Nanobody mutations against an ArsR family regulator

The target is an ArsR family transcriptional regulator from Sulfolobaceae.

Target sequence: MTAKELLNPSILKILYILFKEGEINISKLAKETKLNYSTLLKYIEILEQKKLIEVIRGDRSKIIRLNYANPKVIILKNLFEELEDI

Starting nanobody, numbered sequentially rather than by an antibody scheme: QVQLQESGGGLVQPGGSLRLSCAASGSIFSILEMGWYRQTPGNQRELVATINDFGSKNYADSLKGRFTISRENAENTVYLQMNSLKPEDTAIYYCKYIIMGASGDIYEYWGQGTQVTVSS

Here is the predicted structure of the unmutated complex.
């Protein structure tokens, strides 16, 4: 994923919601992002391929969270924390 | 184990109307989203409209106002009402369902496509 793709408002919204919520299921993420499921699933696939998020099977739904093992996600977390003061 | 059956395509004159239907059958636990896409030769499939399990609708900007998506809650059927049809609406129209299984797996299903042709 290029930096231009990361600056996509929908991707940034997904990442910020994951930062705030920790873990979230796909249905709640769709509701909070206001994305249709087709668009959301495509972005989730891209973010998972780039190892920015993890998709984990829960009991009855997929659970989505930031991949904090990735140093780039630590940078994103710090950025989001700094932006909380705005 | 989900099958989609599209209907309602055909030939129509400019300014006319068509109503597309897509019924889903089989082992269906939870439908997250139903939608319509269209494709012309040499091009990628493009979004026409979606309706999700919250009742939220999304339309391609260029089609808003002429096309209306709706759903039949009890029959796992999605509709596309197409009004004021133009020659540029000529395409194969596909329905797409996004379905969550009981285990939480998410599946995408496509219909076979139905031809819509708008010409004099």
């Amino acid at each position: 994923m290029t930096a231009k793709e990361l600056l996509n408002p929908s991707i940034l919204k997904i990442l910020y919601i994951l930062f705030k919520e920790g873990e979230i299921n796909i249905s709640k993420l769709a509701k909070e992002t206001k994305l249709n499921y087709s668009t959301l699933l495509k972005y989730i696939e891209i973010l998972e391929q780039k190892k920015l998020i993890e998709v984990i099977r829960g009991d009855r739904s997929k659970i989505i969270r930031l991949n904090y093992a990735n140093p780039k996600v630590i940078i994103l977390k710090n950025l989001f924390e700094e932006l909380e003061d705005i | 184990q989900v099958q989609l059956q599209e209907s309602g395509g055909g030939l129509v004159q400019p300014g006319g109307s068509l109503r597309l239907s897509c019924a889903a059958s089989g082992s269906i636990f939870s439908i997250l989203e139903m939608g319509w896409y269209r494709q012309t030769p040499g091009n990628q499939r493009e979004l026409v409209a979606t309706i999700n399990d919250f009742g939220s609708k999304n339309y391609a900007d260029s089609l808003k106002g002429r096309f209306t998506i709706s759903r039949e809650n009890a029959e796992n059927t999605v509709y596309l009402q197409m009004n004021s049809l133009k020659p540029e609406d000529t395409a194969i129209y596909y329905c797409k369902y996004i379905i969550m299984g009981a285990s939480g797996d998410i599946y995408e299903y496509w219909g076979q496509g139905t031809q819509v042709t708008v010409s004099s």

All structures and changes in binding described here come from computation, not from experiment.

1. p.Thr50Ile/p.Ser56Leu, both in CDR2, is predicted to improve binding greatly over the starting nanobody. Thr50 only grazes the target's Asn36, and Ser56 has no lasting contact. Ile50 now rests against Asn36 and Leu56 against Lys34, while the binder's Phe54 gains contact with target Tyr37. The larger, nonpolar side chains probably cover this target loop better, though their shares cannot be separated here. This design becomes the running best.

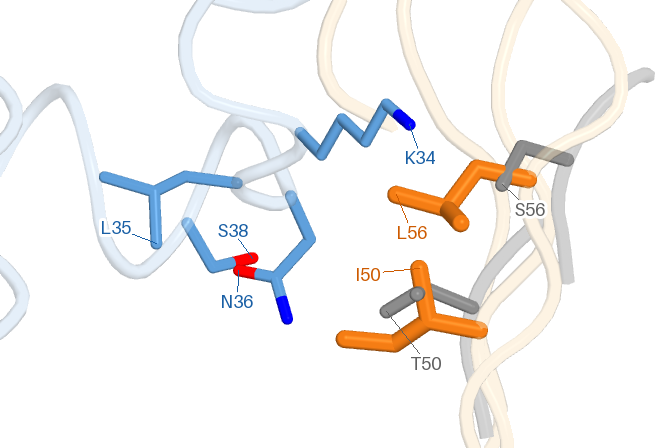
p.Thr50Ile/p.Ser56Leu near target Lys34, Leu35, Asn36 and Ser38, with old side chains in gray, new ones in orange and target residues in blue. Dashes in these pictures mark polar contacts in a single prediction; the text follows the consensus of the predictions, so the two can differ.

2. p.Phe54Asp/p.Ser103Trp is predicted to be severely damaging. In the running best, Phe54 lies against the target's Ala30, Lys31 and Tyr37, and Ser103 in CDR3 brushes target Arg57, Arg60 and Ser61. The mutant cannot be placed reliably on the target. Trading a ring for a short acid could be responsible, as could the bulk of tryptophan.

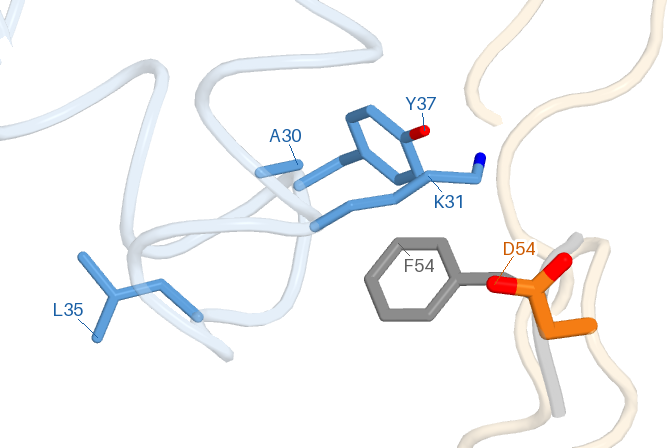
p.Phe54Asp with target Ala30, Lys31, Leu35 and Tyr37.

3. p.Asn52Thr in CDR2 is predicted to be advantageous. Asn52 contacts only the target's Tyr37, whereas Thr52 meets Asn36 as well. Nearby, binder Leu56 moves from Lys34 to Leu35 and Asn36, and binder Asn58 gains a hydrogen bond to Asn36. The compact, branched threonine seems to seat CDR2 more snugly, and it joins the running best.

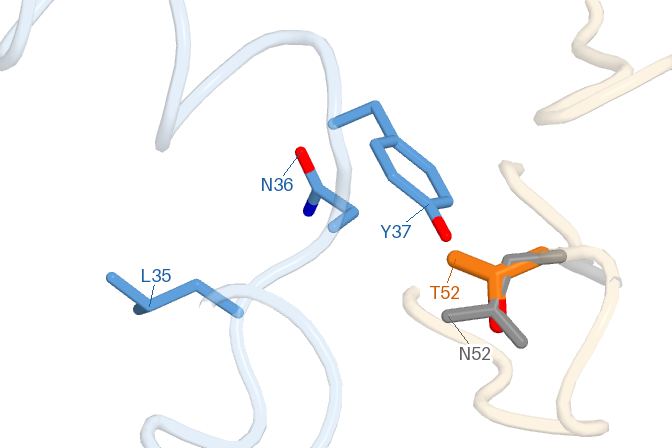
p.Asn52Thr beside target Leu35, Asn36 and Tyr37.

4. With p.Ile50Thr/p.Met100Glu, predicted binding is about unchanged. Restoring Thr50 loosens the contact with target Asn36, which binder Leu56 and Asn58 also let go of, and Leu56 regains Lys34. In CDR3, residue 100 only skims the target as either methionine or glutamate. Ile50 may therefore be dispensable once Thr52 is present, but the running best keeps it.

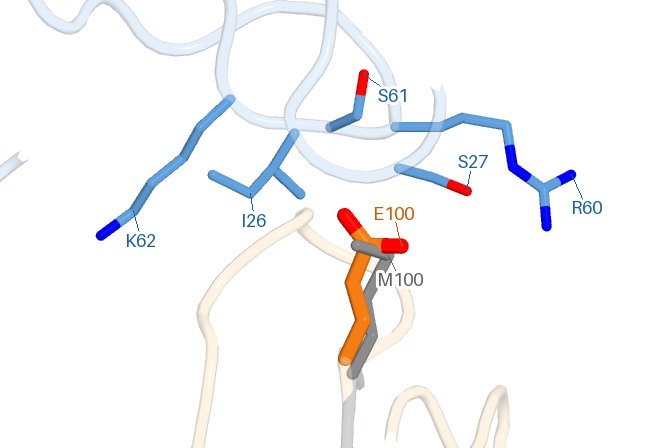
p.Met100Glu with target Ile26, Ser27, Arg60, Ser61 and Lys62.

5. p.Leu56Asn/p.Ile106Met is predicted to impair binding sharply. Asn56 gives up leucine's fit against the target's Leu35 and Asn36 for a hydrogen bond to the Lys34 backbone. In CDR3, Met106 touches target Ile26 and Leu41 just as isoleucine does. The contacts point toward position 56, although a more flexible side chain at 106 may also carry a cost.

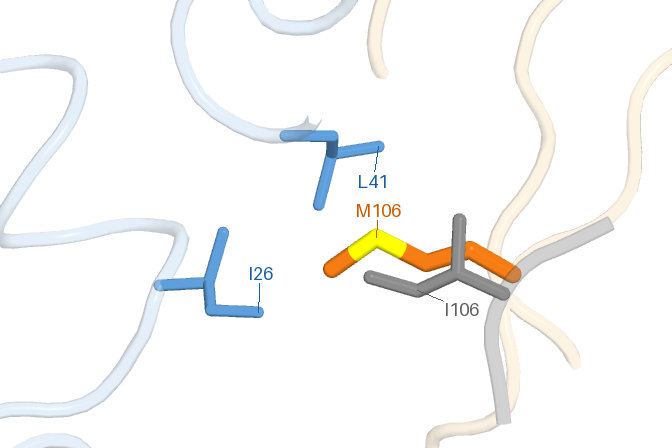
p.Ile106Met next to target Ile26 and Leu41.

6. p.Leu32Lys in CDR1 is predicted to be tolerated. Lysine's long carbon chain preserves leucine's contact with target Tyr37, and it adds a hydrogen bond to Ser27. The bond brings no clear gain, perhaps because it only replaces bonds to water, and the mutation is not adopted here.

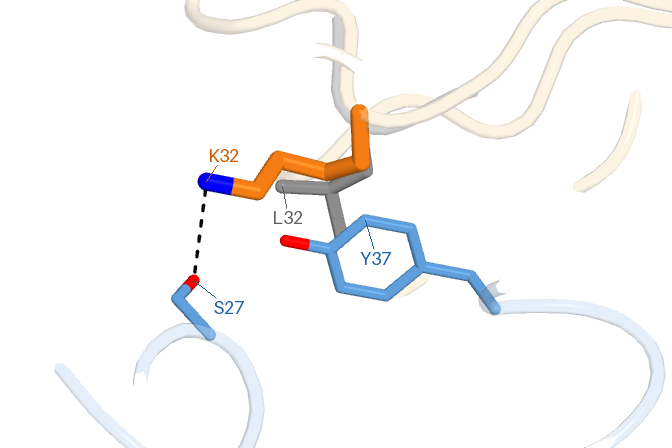
p.Leu32Lys with target Ser27 and Tyr37.

7. A large loss of binding is predicted for p.Glu33Thr/p.Phe54Glu. Glu33 in CDR1 lies against target Tyr37 and hydrogen-bonds to the backbone of Tyr37 and Ser38, as well as to the Ser38 side chain. Threonine is probably too short to do the same, and Glu54 removes the ring facing Ala30, Lys31 and Tyr37. No dependable binding arrangement emerges, and either mutation could be the cause.

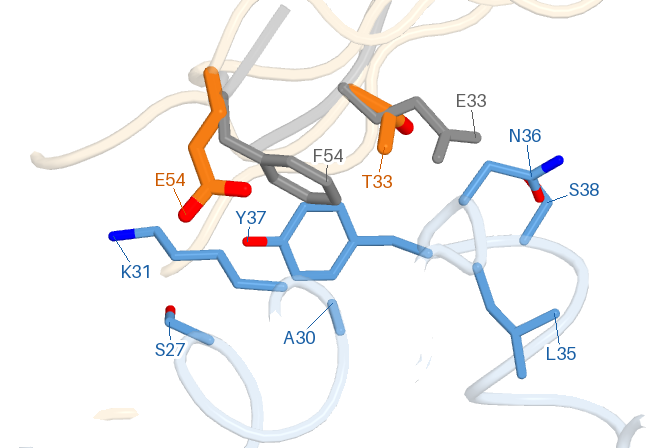
p.Glu33Thr/p.Phe54Glu laid onto the earlier design's pose, near target Ala30, Lys31, Tyr37 and Ser38.

8. p.Leu56Arg/p.Gly104Ser is predicted to be highly damaging. Arg56 leaves the target's Leu35 and Asn36 to lie along Lys34 and bond to its backbone, and binder Asn58 loses its bond to Asn36. In CDR3, where Gly104 hardly meets the target, serine bonds to the backbone of Arg60 and Ser61. These new bonds apparently fail to offset a weaker hold on Asn36, the loss of glycine's flexibility, or both.

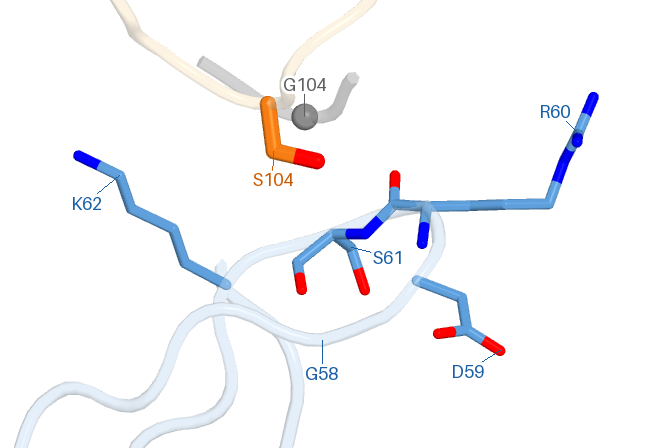
p.Gly104Ser beside the target stretch from Gly58 to Lys62.

9. p.Met100Glu on its own leaves predicted binding much the same. Met100 makes glancing contact with target Ile26, Ser27 and Arg60, and glutamate stays just as peripheral, near Arg60 and Ser61, forming no salt bridge. Binder Ile106 loses its contacts with Ile26 and Leu41 without an evident penalty. The running best retains Met100.

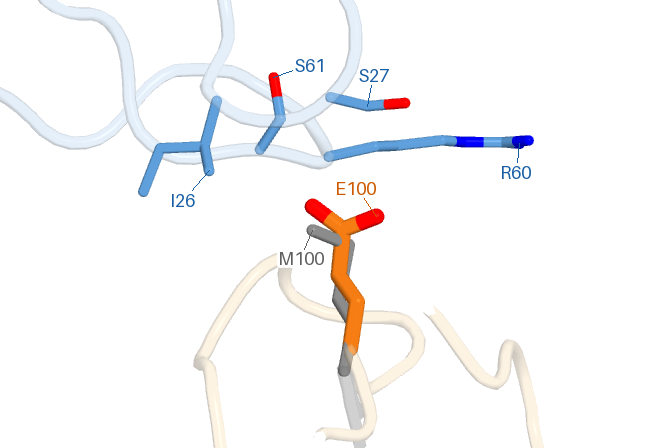
p.Met100Glu near target Ile26, Ser27, Arg60 and Ser61.

10. p.Phe29Ser/p.Phe54Tyr is predicted to be tolerated. Residue 29 in CDR1 has no persistent target contact in either form. Tyr54 keeps the ring against the target's Ala30, Lys31 and Tyr37 and adds hydrogen bonds to the backbone of Ala30 and Leu35. The ring seems to matter more than the hydroxyl, and neither mutation is carried forward.

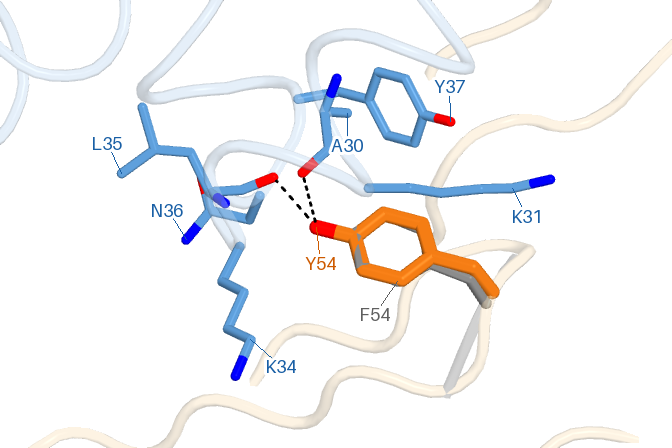
p.Phe54Tyr among target Ala30, Lys31, Leu35 and Tyr37.

11. For p.Phe54Gln/p.Leu56Phe, the prediction is impaired binding. Of phenylalanine's three target partners, Gln54 keeps only Lys31. Phe56 sits against Lys34 instead of Leu35 and Asn36. Both positions lose coverage, so a ring at 56 does not appear to make up for removing the one at 54.

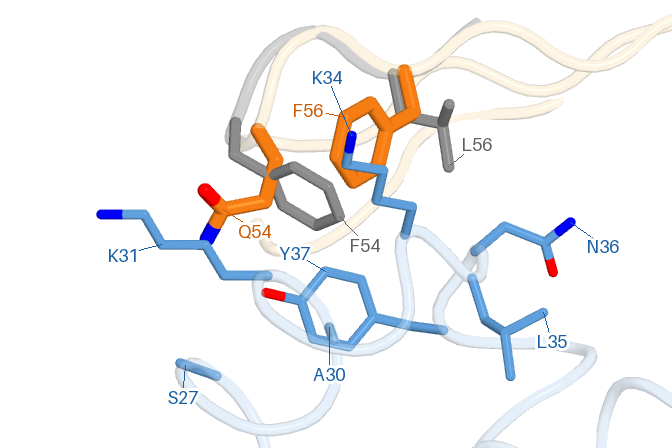
p.Phe54Gln/p.Leu56Phe with target Ala30, Lys31, Lys34, Leu35, Asn36 and Tyr37.

12. p.Thr52Asn/p.Asp53Glu is predicted to impair binding severely. Glu53 retains aspartate's hydrogen bond and close contact with target Tyr37, but Asn52 no longer meets Asn36. Binder Phe54 also comes off Tyr37, and Leu56 off Leu35 and Asn36. The reversion presumably undoes the gain of design 3, and the longer acid may unsettle CDR2 further.

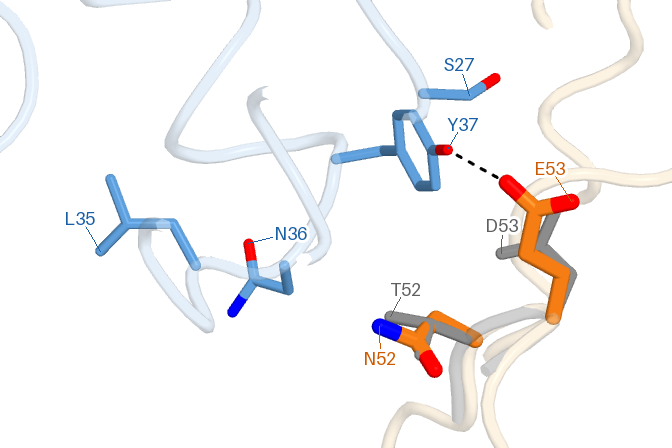
p.Thr52Asn/p.Asp53Glu near target Ser27, Leu35, Asn36 and Tyr37.

13. Little change in binding is predicted for p.Phe54Tyr/p.Asp105Glu. Tyr54 again keeps the ring contacts and bonds to the backbone of target Ala30 and Leu35. In CDR3, Glu105 maintains aspartate's salt bridge with target Arg57, whose flexible side chain can plausibly accommodate either acid. The running best stands.

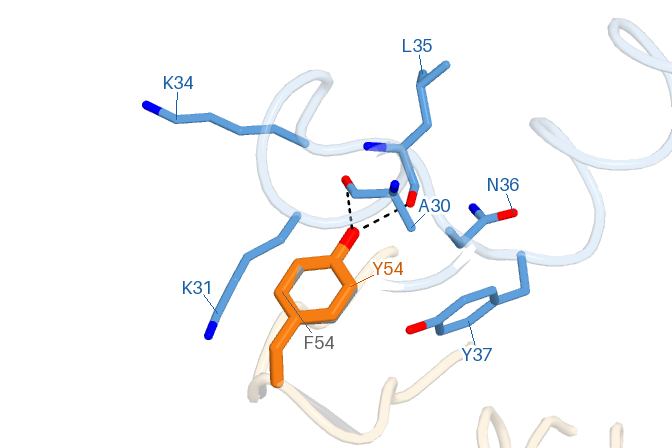
p.Phe54Tyr with target Ala30, Lys31, Leu35 and Tyr37.

14. p.Gly104Ser/p.Asp105Asn is predicted to be damaging. Neutral Asn105 loses the salt bridge to target Arg57 and finds no stable partner. The nanobody adopts a different pose, with the backbone of Ser104 bonded to target Lys13, whereas Gly104 lies near Arg60, Ser61 and Lys62. The missing charge is a plausible cause, but Ser104 also features in design 8 and may contribute.

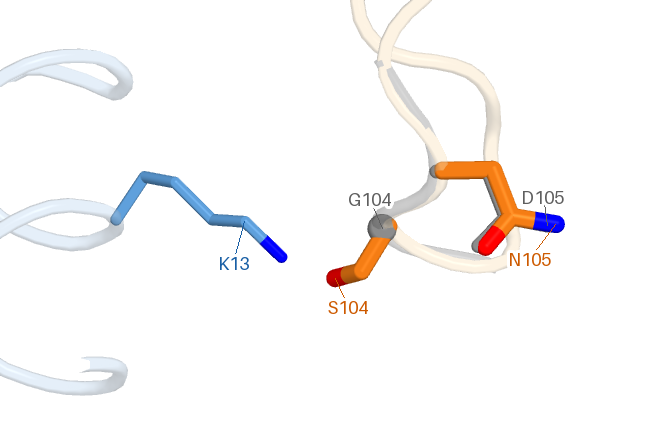
p.Gly104Ser/p.Asp105Asn near target Lys13, with the old binder laid onto the new pose.

15. p.Glu33Tyr/p.Asn58Leu is predicted to impair binding heavily. A bulky tyrosine replaces the carboxylate that bonds to target Tyr37 and Ser38, and leucine's side chain cannot reproduce the hydrogen bond from Asn58 to target Asn36. With both polar contacts altered at once, the model settles on no trustworthy complex.

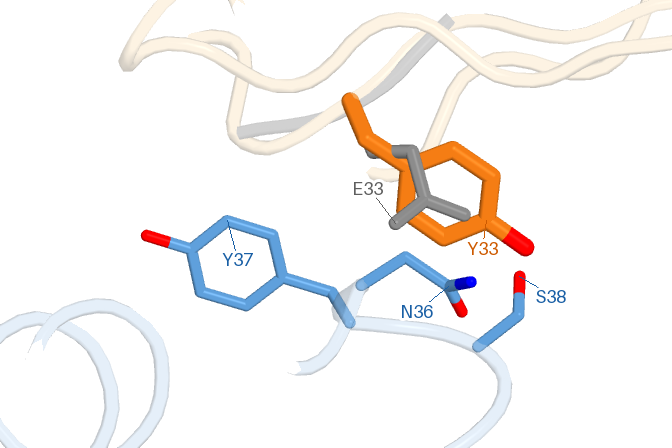
p.Glu33Tyr laid onto the earlier design's pose, beside target Asn36, Tyr37 and Ser38.

16. p.Leu32Val is predicted to be very damaging. Leu32 rests on target Tyr37, and with valine the nanobody's position becomes uncertain. Since lysine is tolerated here, reach may count for more than hydrophobicity. Valine's branch close to the backbone might also distort CDR1 next to Glu33, but the contacts cannot settle this.

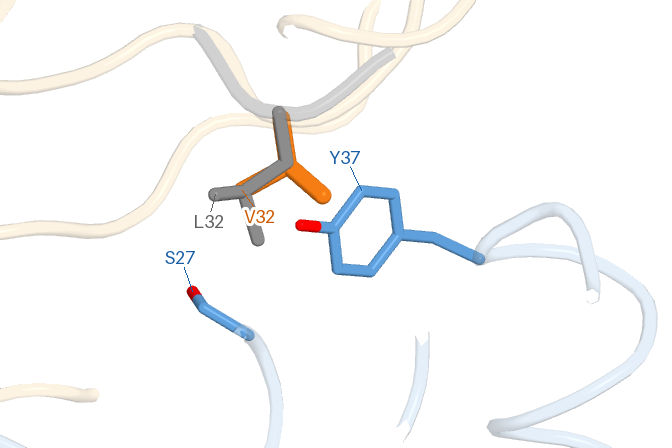
p.Leu32Val laid onto the earlier design's pose, with target Ser27 and Tyr37.

17. p.Leu32Lys/p.Ile106Tyr is predicted to improve binding. Lys32 again keeps target Tyr37 and bonds to Ser27. Tyr106 preserves isoleucine's contacts with Ile26 and Leu41, extends to Tyr37 and makes its own hydrogen bond to Ser27. Lys32 alone makes no clear difference in design 6, so the gain likely comes from the larger ring and its hydroxyl, possibly in concert with the lysine. Both mutations enter the running best.

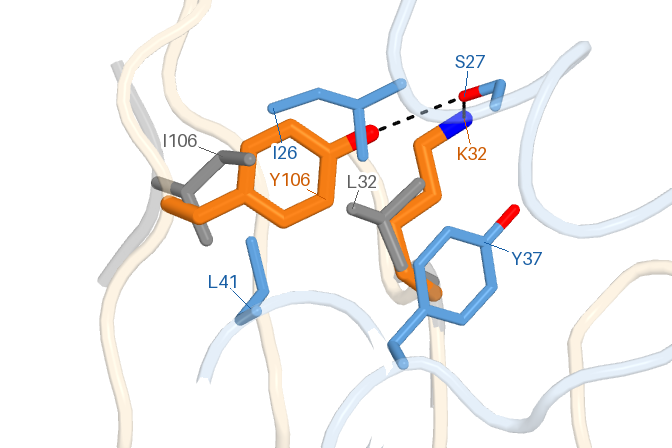
p.Leu32Lys/p.Ile106Tyr with target Ile26, Ser27, Tyr37 and Leu41.

18. Binding is predicted to be impaired by p.Phe54Ile. Isoleucine holds on to target Lys31 but loses Ala30 and Tyr37, and binder Leu56 slips off Asn36. This single mutation suggests that hydrophobicity is not enough at 54, where a broad, flat ring can span all three partners.

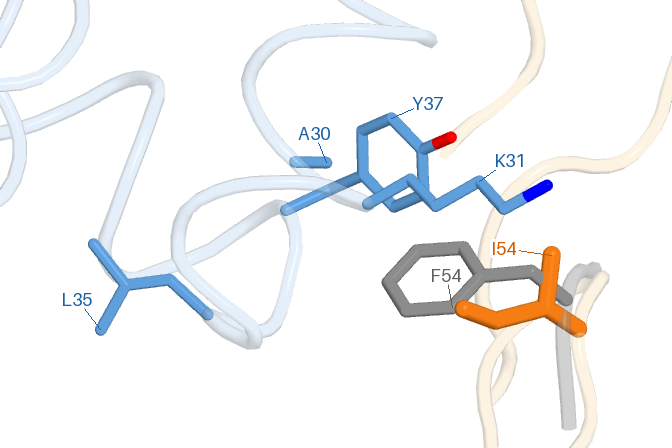
p.Phe54Ile near target Ala30, Lys31, Leu35 and Tyr37.

19. p.Glu33Gln/p.Lys96Glu is predicted to be severely damaging. Both Glu33 and Lys96, at the base of CDR3, hydrogen-bond to target Ser38. Glutamine keeps the shape at 33 but drops the charge, while Glu96 reverses a charge and replaces a hydrogen-bond donor with an acceptor. No convincing complex is obtained, probably because the bonding around Ser38 is disrupted by one or both.

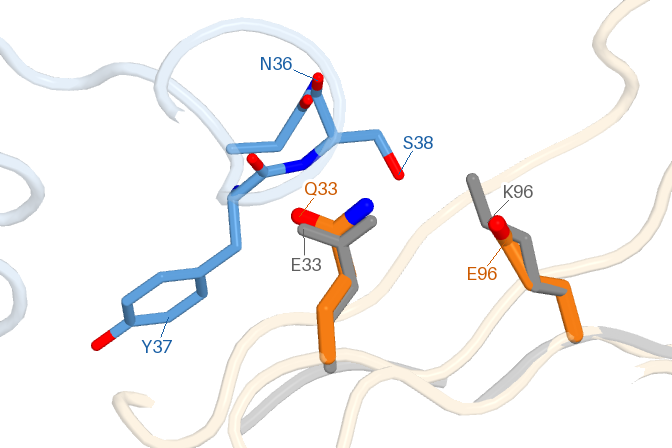
p.Glu33Gln/p.Lys96Glu laid onto the earlier design's pose, near target Asn36, Tyr37 and Ser38.

The best overall is design 17, which carries p.Leu32Lys/p.Thr50Ile/p.Asn52Thr/p.Ser56Leu/p.Ile106Tyr. Its interface is modelled with confidence, and it is predicted to bind far better than the starting nanobody.

Final sequence: QVQLQESGGGLVQPGGSLRLSCAASGSIFSIKEMGWYRQTPGNQRELVAIITDFGLKNYADSLKGRFTISRENAENTVYLQMNSLKPEDTAIYYCKYIIMGASGDYYEYWGQGTQVTVSS

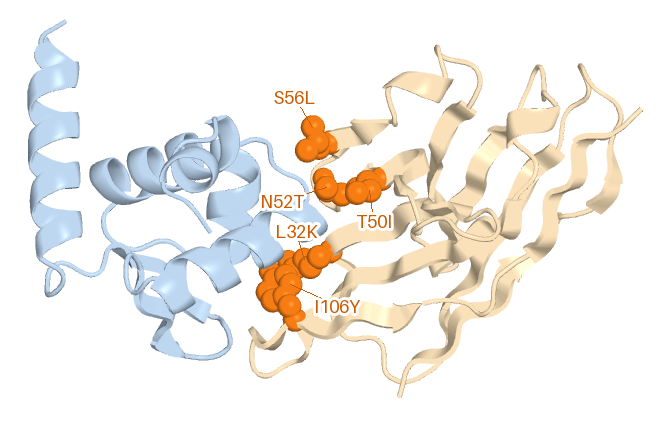
The whole final complex, with the target in pale blue, the binder in pale orange and the side chains that differ from the start as orange spheres.

The predictions favor a binder that surrounds the target's Asn36, Tyr37 and Ser38. Binder Glu33 and Lys96 supply the hydrogen bonds to Ser38, while Asp53 and Ile98 lie against Tyr37, although none of these is tested alone. In CDR2, the preferred set is a compact threonine at 52, phenylalanine or tyrosine at 54, and leucine at 56, with Asn58 bonding to target Asn36. Position 32 suits a side chain with the reach of leucine or lysine. In CDR3, the predictions favor tyrosine at 106, alongside Lys32, to cover target Ile26, Tyr37 and Leu41 and bond to Ser27, and either acid at 105 to face target Arg57. Binder positions 29, 50 and 100 appear more forgiving.

The predictions argue against valine at 32 and against removing the ring at 54. On evidence from paired mutations only, they also disfavor replacing Glu33, Leu56 or Gly104, or neutralizing 105. Added hydrogen bonds alone bring no clear predicted gain, and the improvements all accompany broader side-chain contact around the target's Asn36 and Tyr37.